Researcher: How does a nanobody hold on to a surface where leucine and tyrosine sit among charged side chains, and a helix lies beside a strand with backbone groups to satisfy? That is the problem at this site on a bacterial DUF5615 domain-containing protein.

The target sequence is: MKILLDTCINARVRTDLQTAGYDVVWSGDWPKDPGDEEILATAYRESRILVTLDKDFGELAILRGNPHCGILRLVNLSTKEQSIVCLRVLQLYGDELFSGAIVTAELDRVRIRPPENRA

The starting nanobody is: EVQLLESGGGEVQPGGSLRLSCAASGFTFSPYLMSWYRQAPGKQREWVSVITQSGNTDYAESVKGRFTISRDNAKNTLYLQMSSLRAEDTAVYYCVRNSPYEISFNPNSSDYWGQGTLVTVKP

Folding the sequences together gives this model.
């Protein structure tokens, strides 16, 4: 399962996901931040679930219809909690995310918006 | 009407095993997330385990490696296999139907709760 981590995600999350066996790209490794639209487009082109702290990616997907292969938004989490929650959500909902679900995850709550129909 | 009927509780020695069942009726079972919670005497209800519609599972750290959640959608039944039981596992165990779109690990999240089945681990 392929993951793209947005720049705001702590670099430890990349390491923890790689150790768990995920194929991970972190936009924090890129020479410049290309902005949210290009990050989401790259995730789609490479068939990667996008992990972010930023609600703007959900708005791009839902309100503007930008294509994606799943978005996981982490909310109100410490650095250690980002890895824990990310791994939990990928274990529980990785297939739904890859099919285009949008998941918002807090320490004690996970909400899922199911995939839109393919048009 | 929605019903969740737990069974399989009882007394057991430390290190023993029990299998809890929850028979569900009055709703379409397969699209729901299902959970087990427990409440020890004098304690708050705590989340134990969850199983998704597709069979993916997660467990509270205190029970990982000892408890196994499963479901049989053809029989509308949720199970909890408990092994290596300890005195701290003594509690009323509740079957819980969660929302199809939300898991909460906080006992105040609601959906529908069974009446519970008592598990007592005695030395």
């Amino acid at each position: 399962m392929k993951i793209l981590l947005d720049t705001c995600i702590n670099a430890r999350v990349r390491t923890d996901l790689q150790t768990a066996g995920y194929d991970v790209v972190w936009s924090g490794d890129w020479p410049k931040d290309p902005g949210d639209e290009e990050i989401l487009a790259t995730a789609y082109r490479e068939s990667r679930i996008l992990v972010t702290l930023d609600k703007d990616f959900g708005e791009l997907a839902i309100l503007r219809g930008n294509p994606h292969c799943g978005i996981l938004r982490l909310v109100n989490l410490s650095t250690k909690e980002q890895s824990i929650v990310c791994l939990r959500v990928l274990q529980l909902y990785g297939d739904e995310l890859f099919s285009g679900a949008i998941v918002t995850a807090e320490l004690d709550r996970v909400r899922i918006r199911p995939p839109e129909n393919r048009a | 009407e929605v019903q969740l009927l737990e069974s399989g509780g009882g007394e057991v020695q430390p290190g023993g095993s029990l299998r809890l069942s929850c028979a569900a009726s009055g709703f379409t079972f397969s699209p729901y997330l299902m959970s087990w919670y427990r409440q020890a005497p004098g304690k708050q209800r705590e989340w134990v385990s969850v199983i998704t519609q597709s069979g993916n599972t997660d467990y509270a750290e205190s029970v990982k490696g000892r408890f196994t959640i499963s479901r049989d959608n053809a029989k509308n039944t949720l199970y909890l296999q408990m092994s290596s039981l300890r005195a701290e596992d003594t509690a009323v165990y509740y079957c819980v139907r969660n929302s199809p779109y939300e898991i909460s690990f906080n006992p105040n999240s609601s959906d529908y709760w069974g009446q519970g089945t008592l598990v007592t681990v005695k030395p």

Modeller: All structures and outcomes here come from computation, not measurement. Numbering runs sequentially along each chain, without an antibody scheme. At the start, the binder's CDR2 meets the target helix at Arg88, Gln91 and Leu92, while CDR3 runs along target residues Asp108 to Pro114 and also reaches the helix. Each mutant is compared with the template, the best design so far.

Researcher: What does Ile103→Phe do in CDR3?

Modeller: It is predicted to be damaging. Ile103 rests against the target's Tyr93 and forms a backbone hydrogen bond with its Val110. The mutant cannot be placed reliably, so it is only an inference that the ring is too bulky.

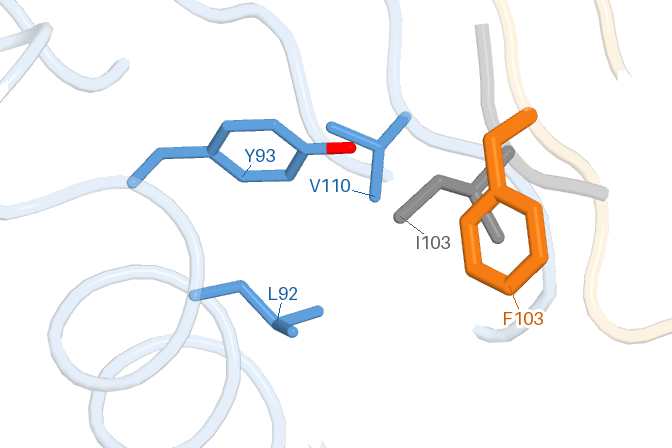
Ile103→Phe, with the old side chain gray, the new one orange, and target residues Leu92, Tyr93 and Val110 blue. Throughout, dashed lines are the polar contacts of just the one model drawn; the text follows the consensus of the predictions, so the two can differ.

Researcher: And Asp58→Gly in CDR2?

Modeller: That mutant is predicted to bind far more weakly. Asp58 forms a salt bridge with the target's Arg88 and leans on its Leu92. No dependable arrangement emerges with glycine, which plausibly leaves both residues without a side chain to meet.

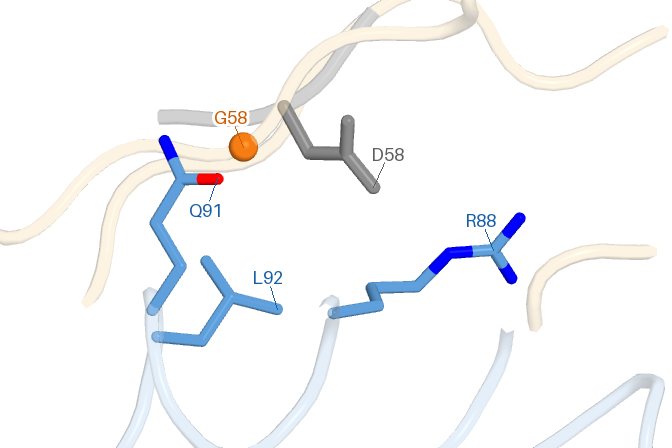
Asp58→Gly beside target residues Arg88, Gln91 and Leu92.

Researcher: What about Asn56→Met in the same loop?

Modeller: It is predicted to be very damaging. Asn56 lies against the target's Leu92 and hydrogen-bonds to its backbone. The mutant's position is uncertain, but methionine lacks the amide for that bond, which may explain the loss.

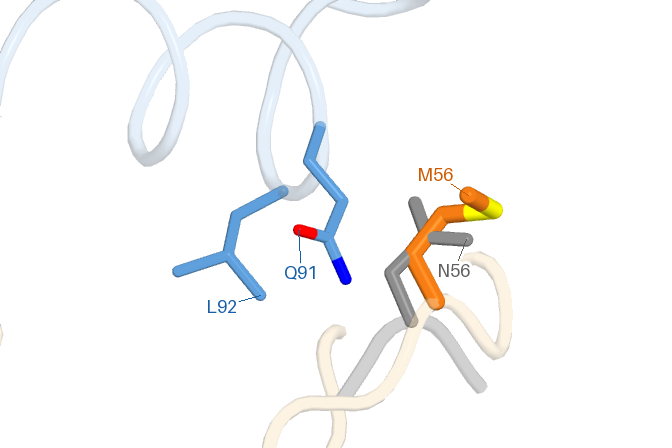
Asn56→Met with target residues Gln91 and Leu92.

Researcher: How does Asp58→Arg fare?

Modeller: Much weaker binding is predicted. The acid that pairs with the target's Arg88 becomes a long, positive side chain. Repulsion is a reasonable guess, though there is no trustworthy structure to show it.

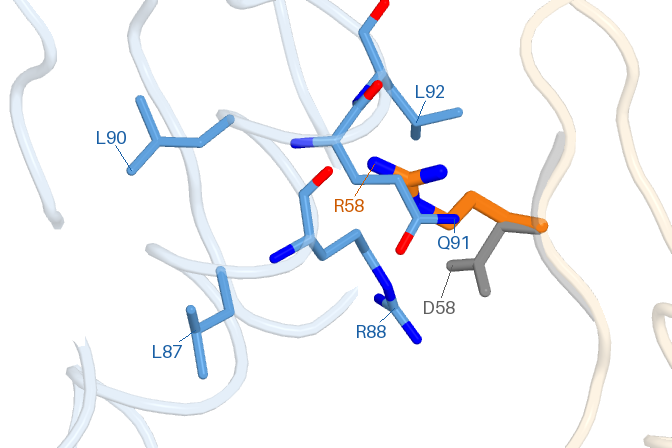
Asp58→Arg laid onto the template's pose, near target residues Arg88, Gln91 and Leu92.

Researcher: And Asn56→Leu?

Modeller: This is predicted to be very damaging too, and its placement is unsettled. Leucine is close to asparagine in size, yet like methionine it cannot hydrogen-bond through its side chain to the target's Leu92 backbone. That suggests the polar group matters.

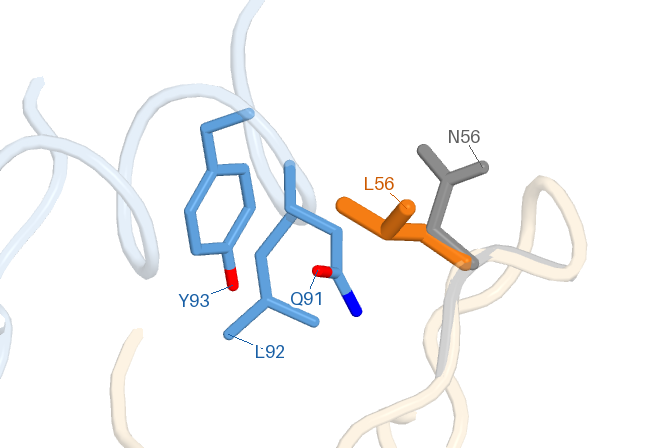
Asn56→Leu laid onto the template's pose, with target residues Gln91, Leu92 and Tyr93.

Researcher: Back in CDR3, what follows from Ile103→Val?

Modeller: The mutant is predicted to bind more weakly. Valine keeps the backbone bond to the target's Val110 but no longer reaches its Tyr93. A new hydrogen bond from binder Ser104 to the backbone of target Asp108 does not compensate. Isoleucine seems to fit where valine is short and phenylalanine bulky.

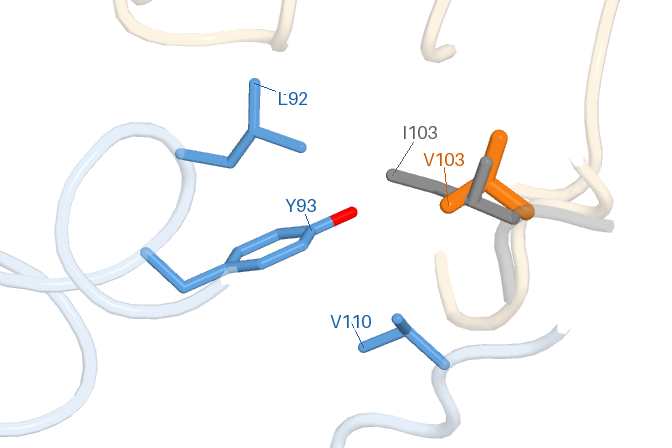
Ile103→Val with target residues Leu92, Tyr93 and Val110.

Researcher: What about the binder's Ser110→Ile?

Modeller: It is predicted to be advantageous, and this mutant becomes the template. Neither residue at this CDR3 position touches the target consistently, and binder Glu102 loses its salt bridge to target Arg109. The contacts do not explain the gain.

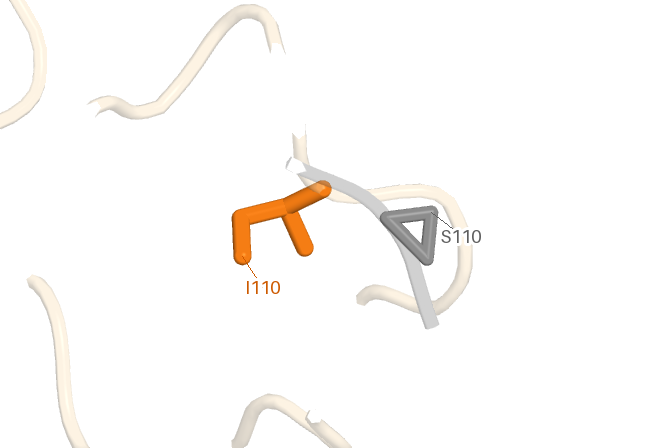
Ser110→Ile, with no target residue near enough to draw.

Researcher: And next door, Ser109→Gly?

Modeller: Tighter binding is predicted, so Gly109 joins Ile110 in the template. The position has no lasting target contact before or after, but binder Asn106 now rests against the target's Asp108 and hydrogen-bonds to it. Glycine's backbone freedom may let CDR3 settle differently.

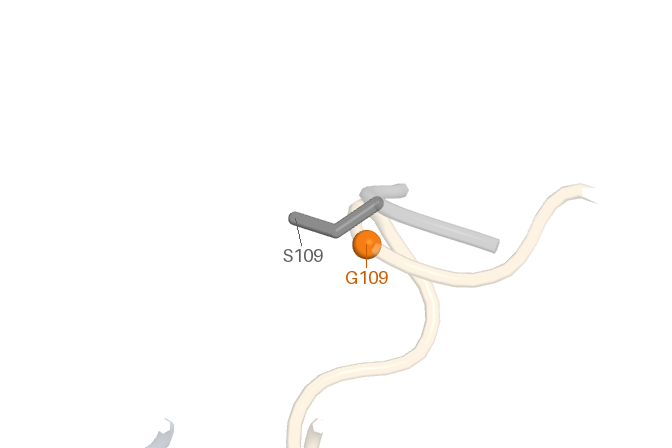
Ser109→Gly, with no target residue within drawing range.

Researcher: What does Tyr101→Arg do?

Modeller: It is predicted to be tolerated, with no gain, so the template stays. Both residues at this CDR3 position bond backbone to backbone with the target's Ile112 and touch its Pro114. Arginine also lies against Ile112, to no evident benefit.

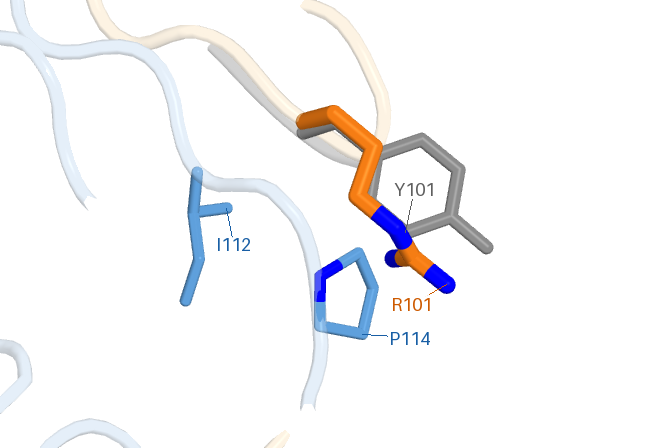
Tyr101→Arg beside target residues Ile112 and Pro114.

Researcher: In CDR1, how does Leu33→Pro fare?

Modeller: This mutant is predicted to bind far more tightly and becomes the template. Leucine and proline each only graze the target's Tyr93, but binder Gln53 gains a hydrogen bond to that tyrosine. Proline restricts the backbone and might help position neighbouring CDR2, though its own contact cannot account for so large a change.

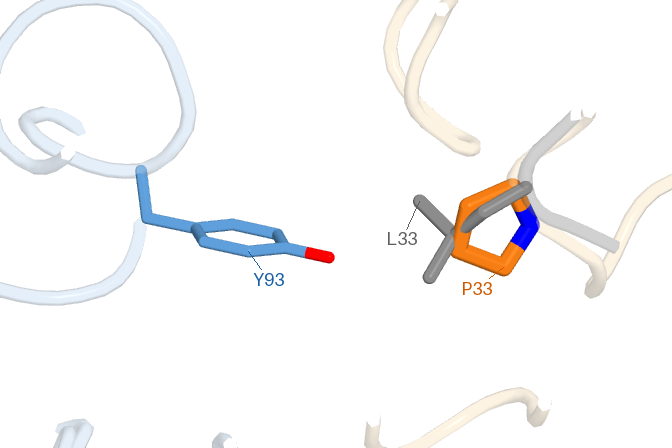
Leu33→Pro with target residue Tyr93.

Researcher: What about Tyr101→Ala?

Modeller: Predicted binding is about the same, and the template keeps tyrosine. Alanine gives up contact with the target's Pro114 but retains the backbone bond to its Ile112. The main chain appears to matter more here than the ring.

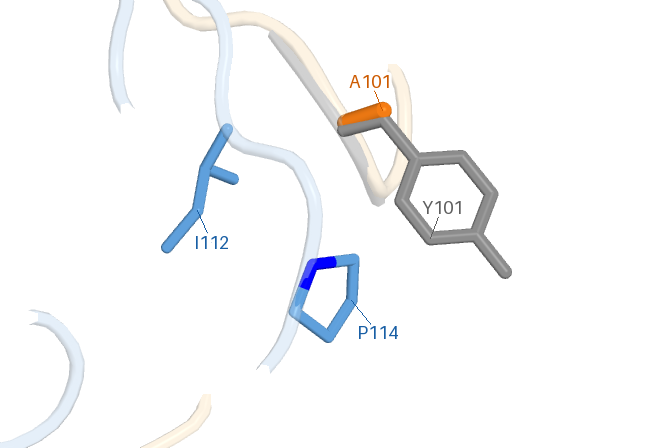
Tyr101→Ala beside target residues Ile112 and Pro114.

Researcher: And Pro100→Leu?

Modeller: The substitution is predicted to be neutral and is not carried forward. Neither residue engages the target steadily, and CDR3 apparently does not depend on proline's rigidity at this point.

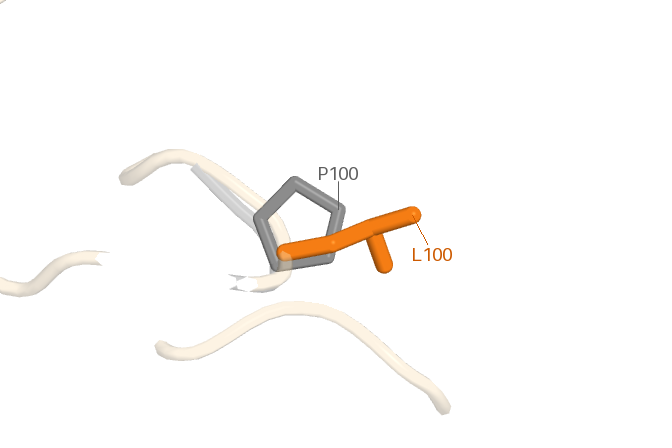
Pro100→Leu, with no target residue close enough to show.

Researcher: What happens with Tyr101→His?

Modeller: It is predicted to be tolerated, leaving the template as it is. Histidine keeps the backbone bond to the target's Ile112 and touches both that residue and Pro114. Elsewhere, binder Gln53 loses its bond to target Tyr93 at little apparent cost, so that bond alone is unlikely to explain the benefit of Pro33.

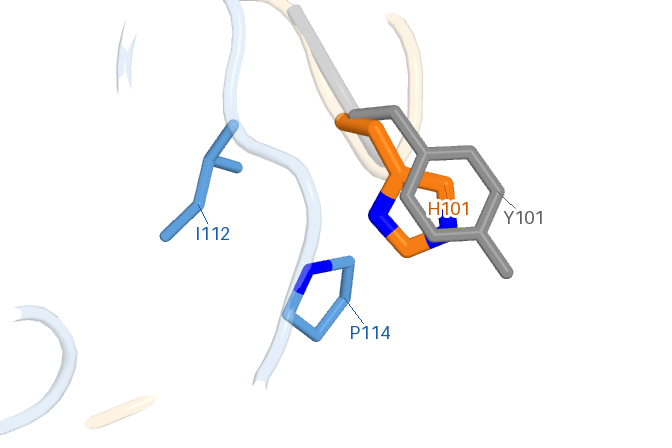
Tyr101→His with target residues Ile112 and Pro114.

Researcher: How about Glu102→Gln in CDR3?

Modeller: Little change is predicted, and glutamate stays. Either side chain lies along the target's Arg109 and Arg111. The template already lacks the salt bridge to Arg109, which may be why the charge is dispensable.

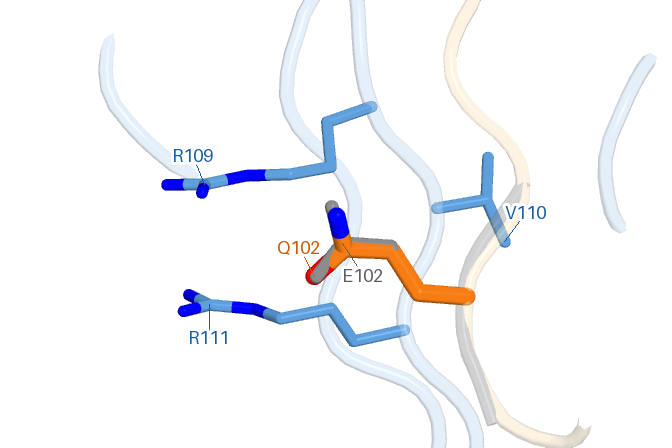
Glu102→Gln with target residues Arg109, Val110 and Arg111.

Researcher: Further along that loop, Phe105→Arg?

Modeller: It is predicted to be damaging. Arginine preserves phenylalanine's contacts with the target's Arg88 and Asp108, including the backbone bond to Asp108, but brings a positive charge close to Arg88. Binder Gln53 and Asn106 lose their hydrogen bonds to the target, while Ile103 gains contact with target Val110 and Ser104 bonds to the Asp108 backbone. Repulsion and the lost bonds probably outweigh those gains.

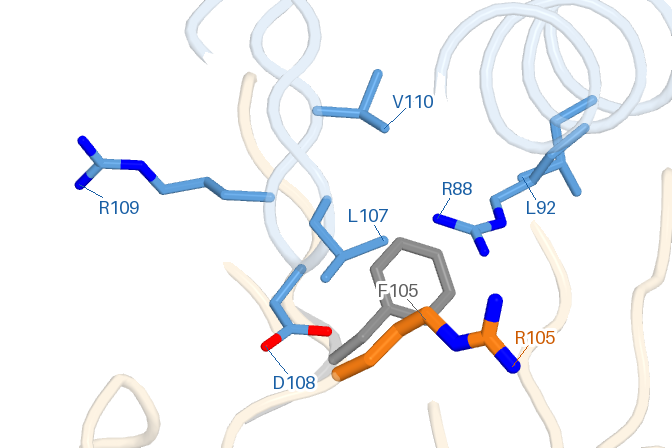
Phe105→Arg among target residues including Arg88, Leu92 and Asp108.

Researcher: What does Asp58→Tyr do?

Modeller: It is predicted to be tolerated, without displacing the template. The salt bridge goes, as does the bond from binder Gln53 to target Tyr93, but the ring lies across the target's Arg88, Gln91 and Leu92. Broader packing seems able to replace the charge pair, although the glycine and arginine mutants come from an earlier template.

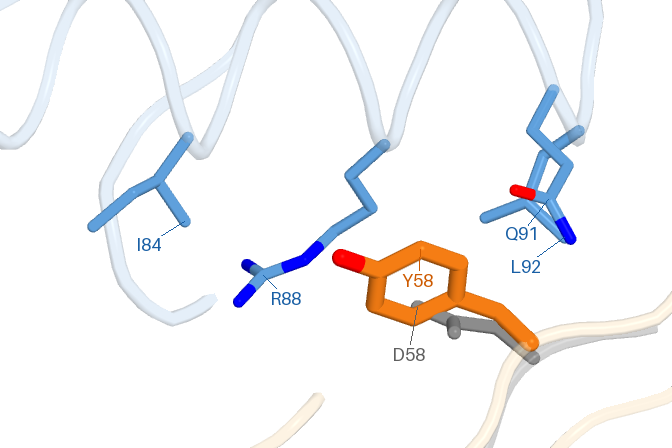
Asp58→Tyr with target residues Ile84, Arg88, Gln91 and Leu92.

Researcher: And Thr57→Met in CDR2?

Modeller: Predicted binding is essentially unchanged, so threonine remains. Both residues hydrogen-bond to the target's Gln91 through their backbone, which presumably leaves the side chain free to vary. Binder Gln53 again loses its bond to target Tyr93.

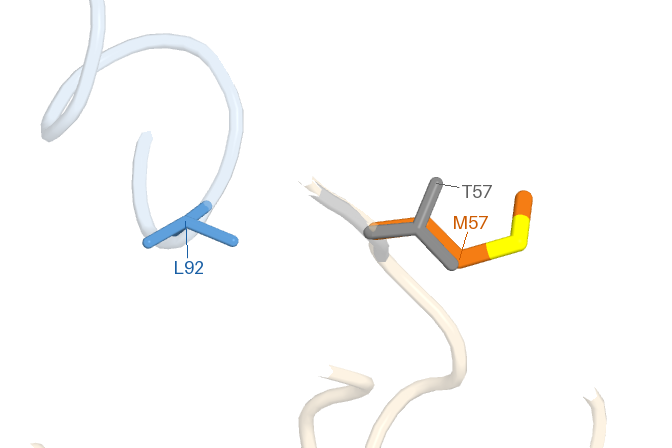
Thr57→Met near target residue Leu92.

Researcher: Which design ranks highest overall?

Modeller: The one carrying Leu33→Pro + Ser109→Gly + Ser110→Ile. It is predicted to bind far more tightly than the start, with a confidently modelled interface.

Its sequence is: EVQLLESGGGEVQPGGSLRLSCAASGFTFSPYPMSWYRQAPGKQREWVSVITQSGNTDYAESVKGRFTISRDNAKNTLYLQMSSLRAEDTAVYYCVRNSPYEISFNPNGIDYWGQGTLVTVKP

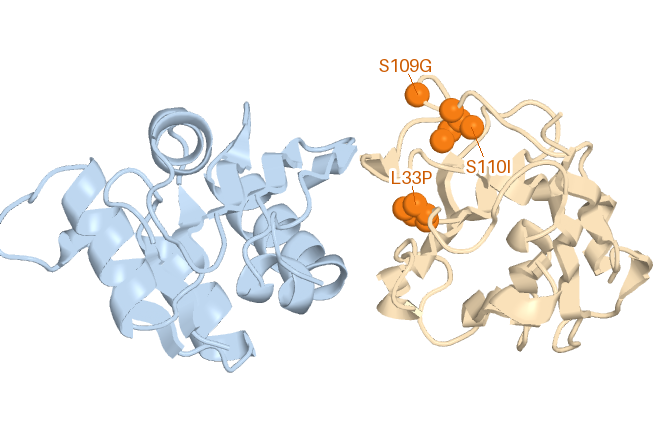
The final complex, with the target pale blue, the binder pale orange, and side chains that differ from the start as orange spheres.

Researcher: So what does this target want from a binder?

Modeller: The predictions favor a CDR2 that covers the target's Leu92 with Val50, Thr52, Asn56 and residue 58. Position 56 does best with asparagine, whose amide reaches the target backbone, and position 58 with aspartate to pair with the target's Arg88 or tyrosine to lie against it.

In CDR3, they favor backbone bonds from binder positions 101, 103 and 105 to the target's Ile112, Val110 and Asp108. Isoleucine suits 103, against the target's Tyr93, and uncharged phenylalanine suits 105. Binder positions 57, 100, 101 and 102 accept the alternatives tried, while Pro33, Gly109 and Ile110 appear to help indirectly.

They disfavor arginine at binder positions 58 or 105, near the target's Arg88, along with glycine at 58, a nonpolar replacement at 56, and a shorter or bulkier side chain at 103.